The target was a (2Fe-2S) ferredoxin domain-containing protein from Desulfatibacillum.

Target sequence: MVFVGLKYCGGCTPRYDRVEFVNRLKEKIAKHVRLVSYDDPRAEHVLVVVGCESACAETEPFKDKTVHLASQEEDLERMAETLIMLDNGNNT

Starting nanobody, numbered sequentially along the chain: QVQLVESGGGLVQPGGRLRLSCAASGFKVVFYRTQWYRQSPGTERELVAAIELFRGTTDYGDSVKGRFTISRDNAKTTVYLEMNSLKPEDTATYYCSAEFARRTYWGRGTQVTVSS

All structures and outcomes were computed, not measured, with each effect judged by comparing predicted interfaces.

## Round 1: Position 100

With methionine in place of Phe100 in the binder's CDR3, the design scored level with the start, and the edit was not kept. Phenylalanine had rested against target Leu69, which methionine only grazed, and binder Tyr32 lost contact with target Met79.

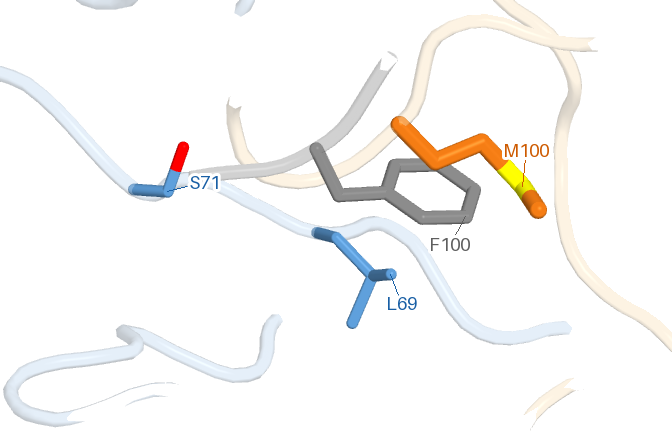
Methionine in place of Phe100 near target Leu69 and Ser71, with the old side chain gray, the new one orange and target residues blue. In every panel, a dashed line is a polar contact in that particular model; some don't hold up in repeat predictions, and the text doesn't count them.

## Round 2: Position 102

Glycine in place of Arg102 left predicted binding essentially unchanged, so the starting design stood. Arginine had hydrogen-bonded to target Gln72 but lay close to the like-charged target Arg15. Glycine instead made a backbone hydrogen bond to target Ser71, and the gains and losses may have cancelled.

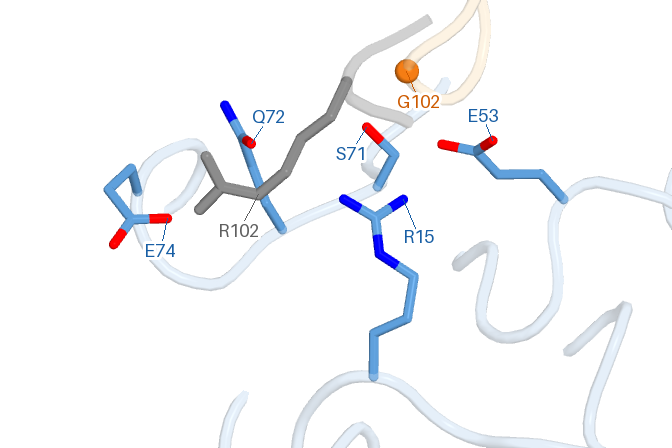
Glycine in place of Arg102, with target Arg15, Glu53, Ser71 and Gln72.

## Round 3: Position 101

Glutamate in place of Ala101 was inferior by the score and was dropped. Alanine had touched target Glu53 and hydrogen-bonded through its backbone to target Ser71. The variant could not be placed reliably, so crowding or repulsion from Glu53 remained conjecture.

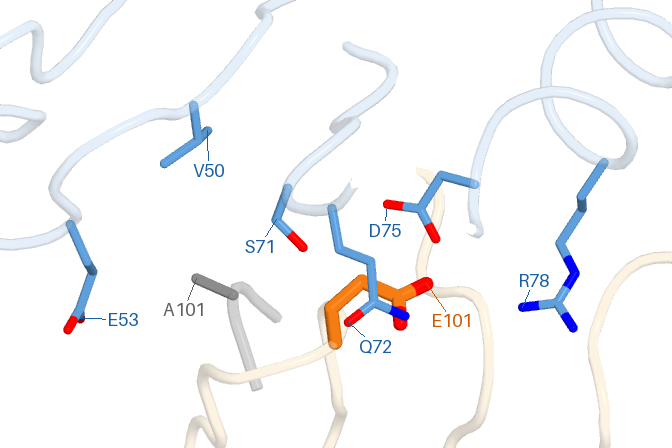
Glutamate in place of Ala101, overlaid on the earlier pose near target Glu53, Ser71 and Asp75.

## Round 4: Position 54

With leucine in place of Phe54 in CDR2, the nanobody was predicted to bind more tightly and became the best design so far. The ring had lain along a target helix, against Arg78, Glu81, Thr82 and Met85. Leucine touched only Arg78 and Thr82, while binder Arg102 gained a backbone hydrogen bond to target Ser71. The smaller hydrophobic side chain may have let the loops settle better.

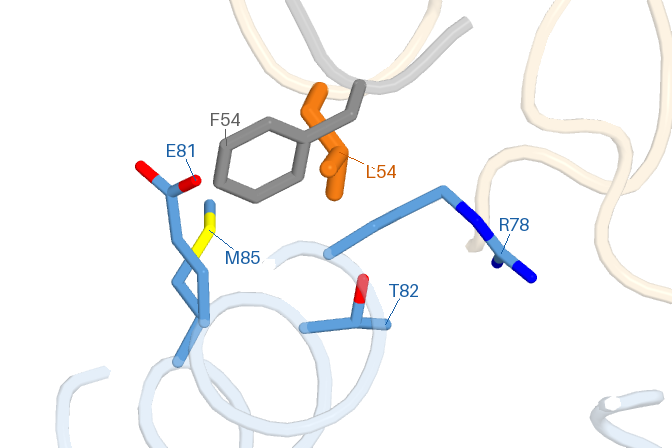
Leucine in place of Phe54, with target Arg78, Glu81, Thr82 and Met85.

## Round 5: Positions 27, 53 and 100

Isoleucine in place of Phe27, methionine in place of Leu53 and methionine in place of Phe100 together scored above the best design so far, and all were carried forward. Position 27 still lay against target Thr59 and Val67, position 100 still met target Leu69, and position 53 had no lasting contact before or after. Binder Tyr32 gained a hydrogen bond to the Leu69 backbone, while binder Gln1 lost one to target Ala57. No single edit could be credited.

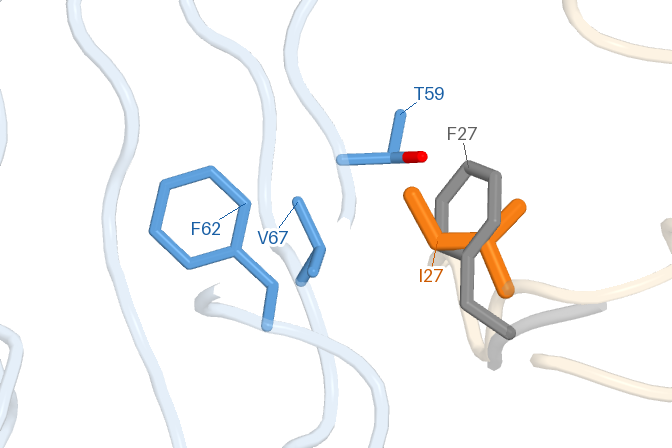
Isoleucine in place of Phe27, with target Thr59, Phe62 and Val67.

## Round 6: Position 101

Phenylalanine in place of Ala101 scored far below the best design so far and was discarded. The ring kept alanine's contact with target Leu69 and added target Ser71, so the contacts alone did not explain the fall. Its bulk may have suited this spot poorly.

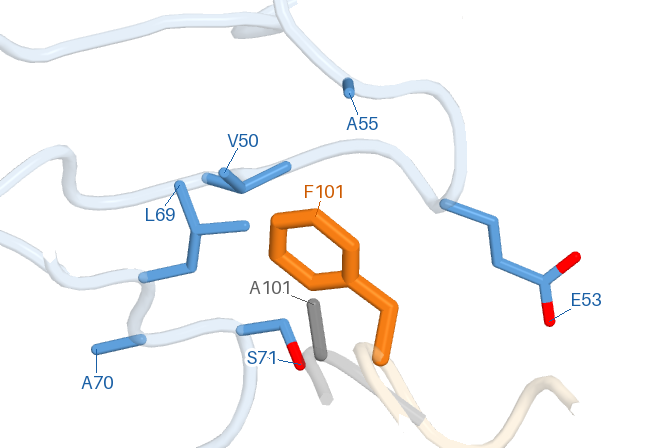
Phenylalanine in place of Ala101, with target Val50, Glu53, Leu69 and Ser71.

## Round 7: Positions 27, 100 and 102

A variant with phenylalanine in place of Ile27, tryptophan in place of Met100 and glycine in place of Arg102 was predicted to bind far more weakly and was set aside. The old residues had touched target Thr59, Val67, Leu69, Ser71 and Gln72, but no dependable arrangement emerged for the new ones. Phe27 and Gly102 had been tolerated earlier, which cast suspicion on the large tryptophan, although the combination could also have been responsible.

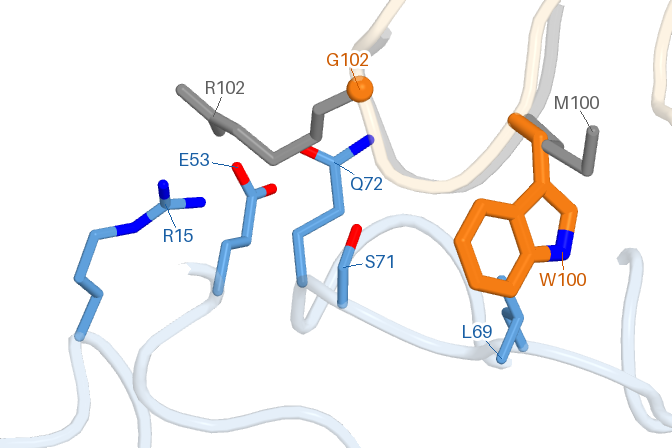
Glycine in place of Arg102 and tryptophan in place of Met100, overlaid on the earlier pose near target Arg15, Leu69 and Gln72.

## Round 8: Positions 29, 32 and 55

Phenylalanine in place of Val29, arginine in place of Tyr32 and glycine in place of Arg55 proved far inferior by the score and were not kept. Val29 had packed against target Val67 and Leu69, Tyr32 had hydrogen-bonded to the Leu69 backbone, and Arg55 had formed a salt bridge with target Glu81. The nanobody now sat differently, with the new residues meeting target Thr66, Lys63 and Cys56, respectively. Changing several anchors at once probably undermined the original arrangement.

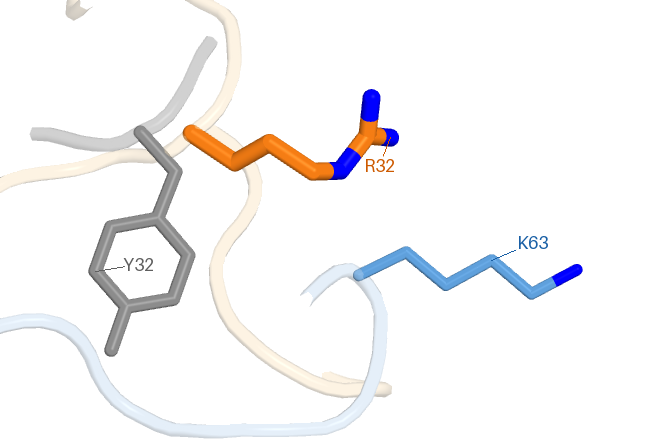
Arginine in place of Tyr32 near target Lys63, with the old binder overlaid on the new pose.

## Round 9: Position 27

With arginine in place of Ile27, the design was predicted to bind much more weakly, so isoleucine stayed. Isoleucine had packed against target Thr59 and Val67, whereas arginine merely brushed target Glu60 and Phe62. Binder Val29 also lost its contacts with target Val67 and Leu69, suggesting that a long, charged side chain unsettled this hydrophobic patch.

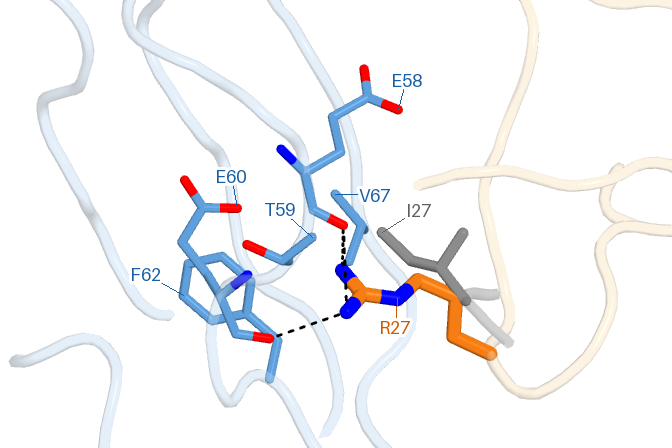
Arginine in place of Ile27, with target Thr59, Glu60, Phe62 and Val67.

## Round 10: Positions 27, 30 and 32

Leucine in place of Ile27, alanine in place of Val30 and valine in place of Tyr32 scored below the best design so far and were dropped. Leu27 met target Phe62 and Val67, and Ala30 preserved valine's contacts. Val32 still touched target Arg78 but lacked tyrosine's hydrogen bond to target Leu69, and binder Val29 again lost its packing. Either loss could have mattered, but the edits' effects could not be separated.

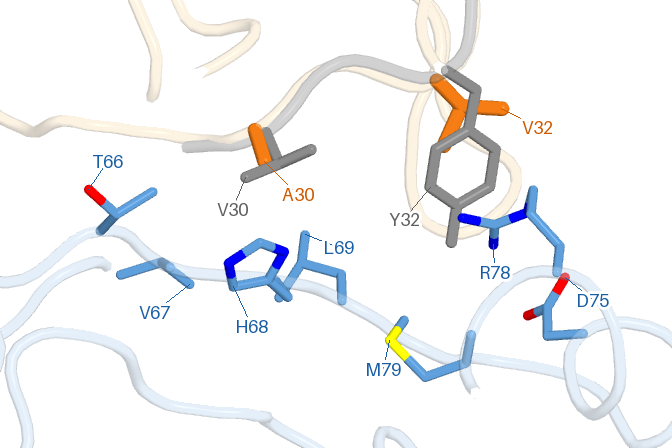
Alanine in place of Val30 and valine in place of Tyr32, with target Val67, His68, Leu69 and Arg78.

## Round 11: Position 26

Asparagine in place of Gly26 made no appreciable difference to the score and was not adopted. Glycine had no persistent contact and asparagine scarcely reached target Thr59, as might be expected at the rim of an interface.

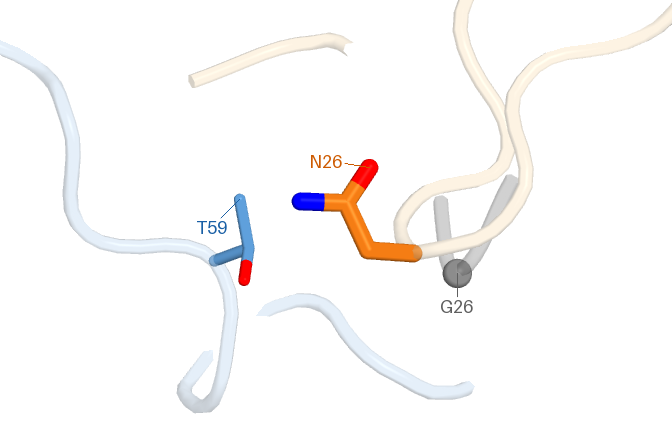
Asparagine in place of Gly26, beside target Thr59.

## Round 12: Position 30

Threonine in place of Val30 scored far below the best design so far, and valine was retained. Both residues made a backbone hydrogen bond to target Val67 and lay against target His68, to which threonine added a hydrogen bond. These contacts did not account for the drop, though partly burying a hydroxyl can cost more than its hydrogen bond repays.

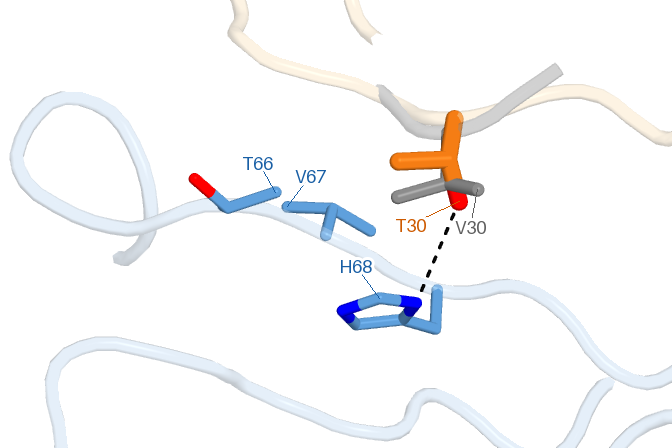
Threonine in place of Val30, with target Thr66, Val67 and His68.

## Round 13: Position 55

With proline in place of Arg55, the nanobody was predicted to bind more weakly, and the edit was discarded. The salt bridge to target Glu81 disappeared, and proline made no stable contact in return. Losing the charge pair was a likely cause, though proline may also have constrained the loop.

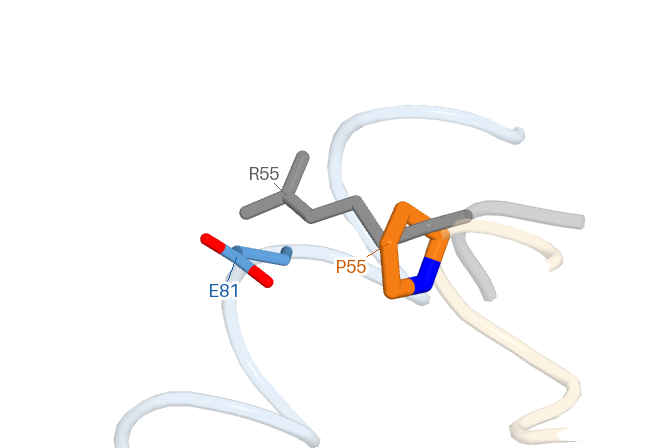
Proline in place of Arg55, beside target Glu81.

## Round 14: Positions 32, 54 and 55

Glutamine in place of Tyr32, glutamate in place of Leu54 and lysine in place of Arg55 were together inferior by the score and went no further. Gln32 stayed against target Arg78 but lost the hydrogen bond to target Leu69. Glu54 hydrogen-bonded to target Thr82 but brought negative charge close to target Glu81, where leucine had packed. Lys55, although positive, did not sustain the salt bridge. Any of these changes could have contributed.

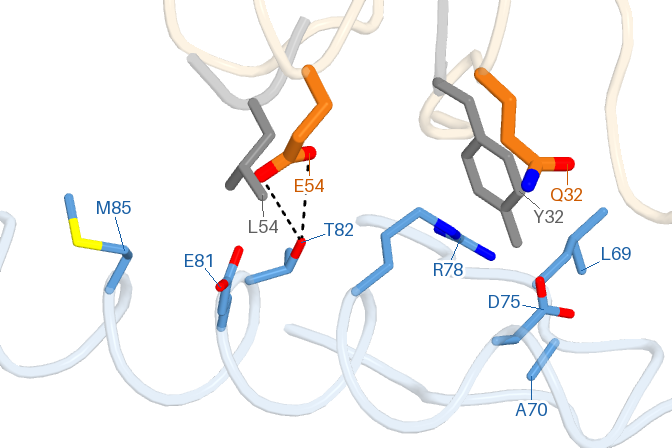
Glutamine in place of Tyr32 and glutamate in place of Leu54, with target Leu69, Arg78, Glu81 and Thr82.

## Round 15: Position 28

Arginine in place of Lys28 scored on a par with the best design so far, so lysine stayed. Each touched target Thr66 and paired its backbone with that of target Val67, a bond that does not directly involve the side chain.

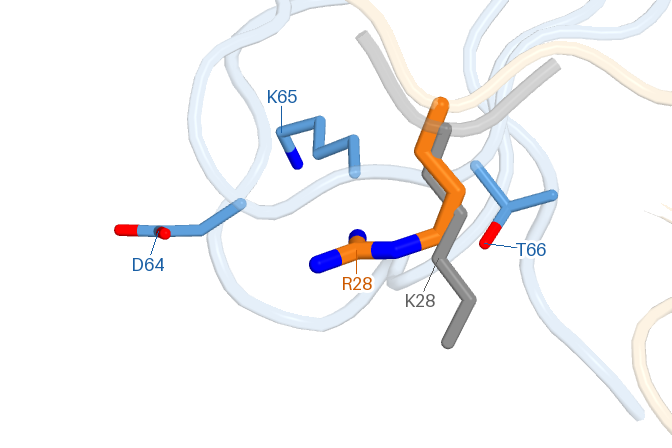
Arginine in place of Lys28, with target Asp64, Lys65 and Thr66.

## Round 16: Position 101

Serine in place of Ala101 was superior by the score and was carried forward. Alanine had simply rested on target Leu69, whereas serine hydrogen-bonded to target Asp75 and to the backbone and side chain of target Ser71. Binder Arg102 also gained a salt bridge with target Glu53, and binder Tyr32 and Leu54 made new contacts with target Arg78. The hydroxyl apparently reached polar partners while adding little bulk.

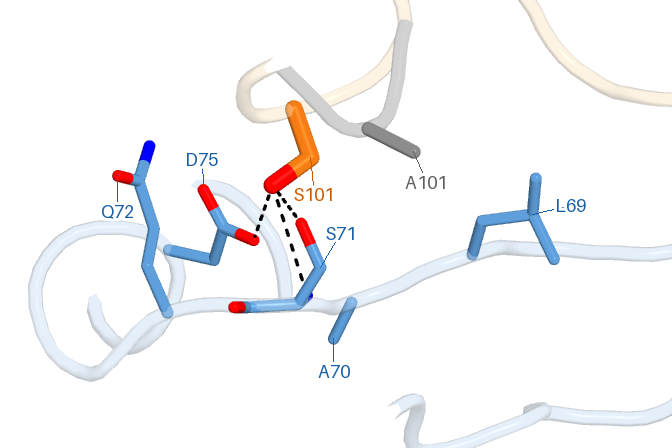
Serine in place of Ala101, with target Leu69, Ser71 and Asp75.

## Round 17: Position 101

With arginine in place of Ser101, the design was predicted to bind far more weakly, so serine was kept. Serine's hydrogen bonds gave way to packing against target Gln72, the nanobody shifted, and binder Arg102 lost its salt bridge to target Glu53. Like glutamate and phenylalanine, arginine was probably too large here.

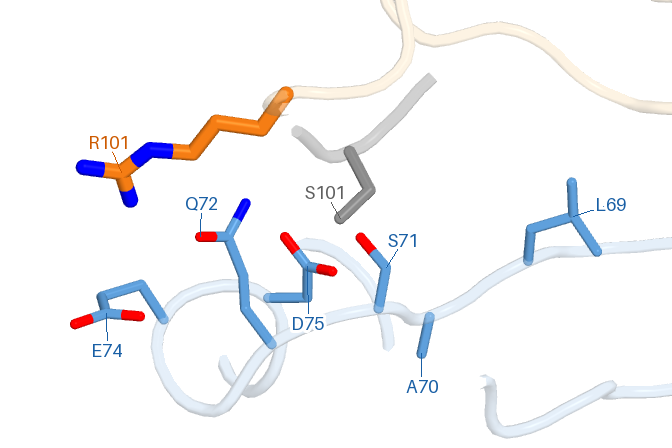
Arginine in place of Ser101, with target Ser71, Gln72 and Asp75.

## What the predictions favored

The best design overall came from round 16 and carried Ile27, Met53, Leu54, Met100 and Ser101. It scored far above the start, although its interface was predicted with only moderate confidence.

Final sequence: QVQLVESGGGLVQPGGRLRLSCAASGIKVVFYRTQWYRQSPGTERELVAAIEMLRGTTDYGDSVKGRFTISRDNAKTTVYLEMNSLKPEDTATYYCSAEMSRRTYWGRGTQVTVSS

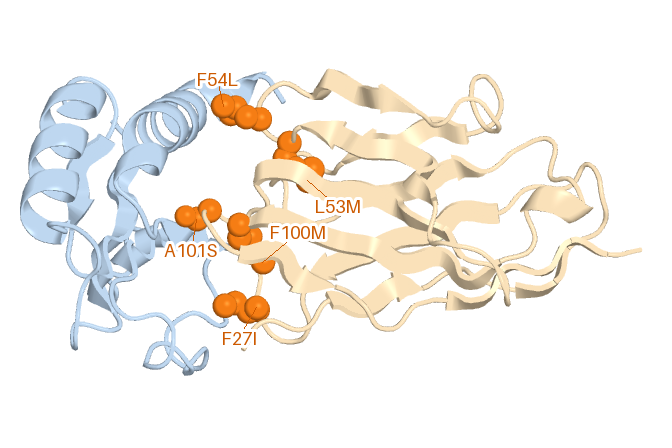
The whole final complex, with the target pale blue, the binder pale orange and side chains that differ from the start as orange spheres.

The predictions favored a CDR1 paired with the target strand at Val67 through the backbones of binder residues 28 and 30. They preferred hydrophobic side chains there, as in Ile27, Val29 and Val30, and accepted lysine or arginine at 28. Binder Tyr32 supplied a hydrogen bond to the same strand, although neither it nor Val29 was edited alone.

Against the target helix, they favored leucine over phenylalanine at binder position 54, and arginine at 55 to pair with target Glu81. In CDR3, they favored a small hydrogen-bonding serine at 101, facing target Ser71 and Asp75, while binder positions 26, 100 and 102 tolerated the single edits tried. The choices to avoid were large side chains at 101, arginine at 27, threonine at 30, proline at 55 and, less certainly, a negative charge at 54.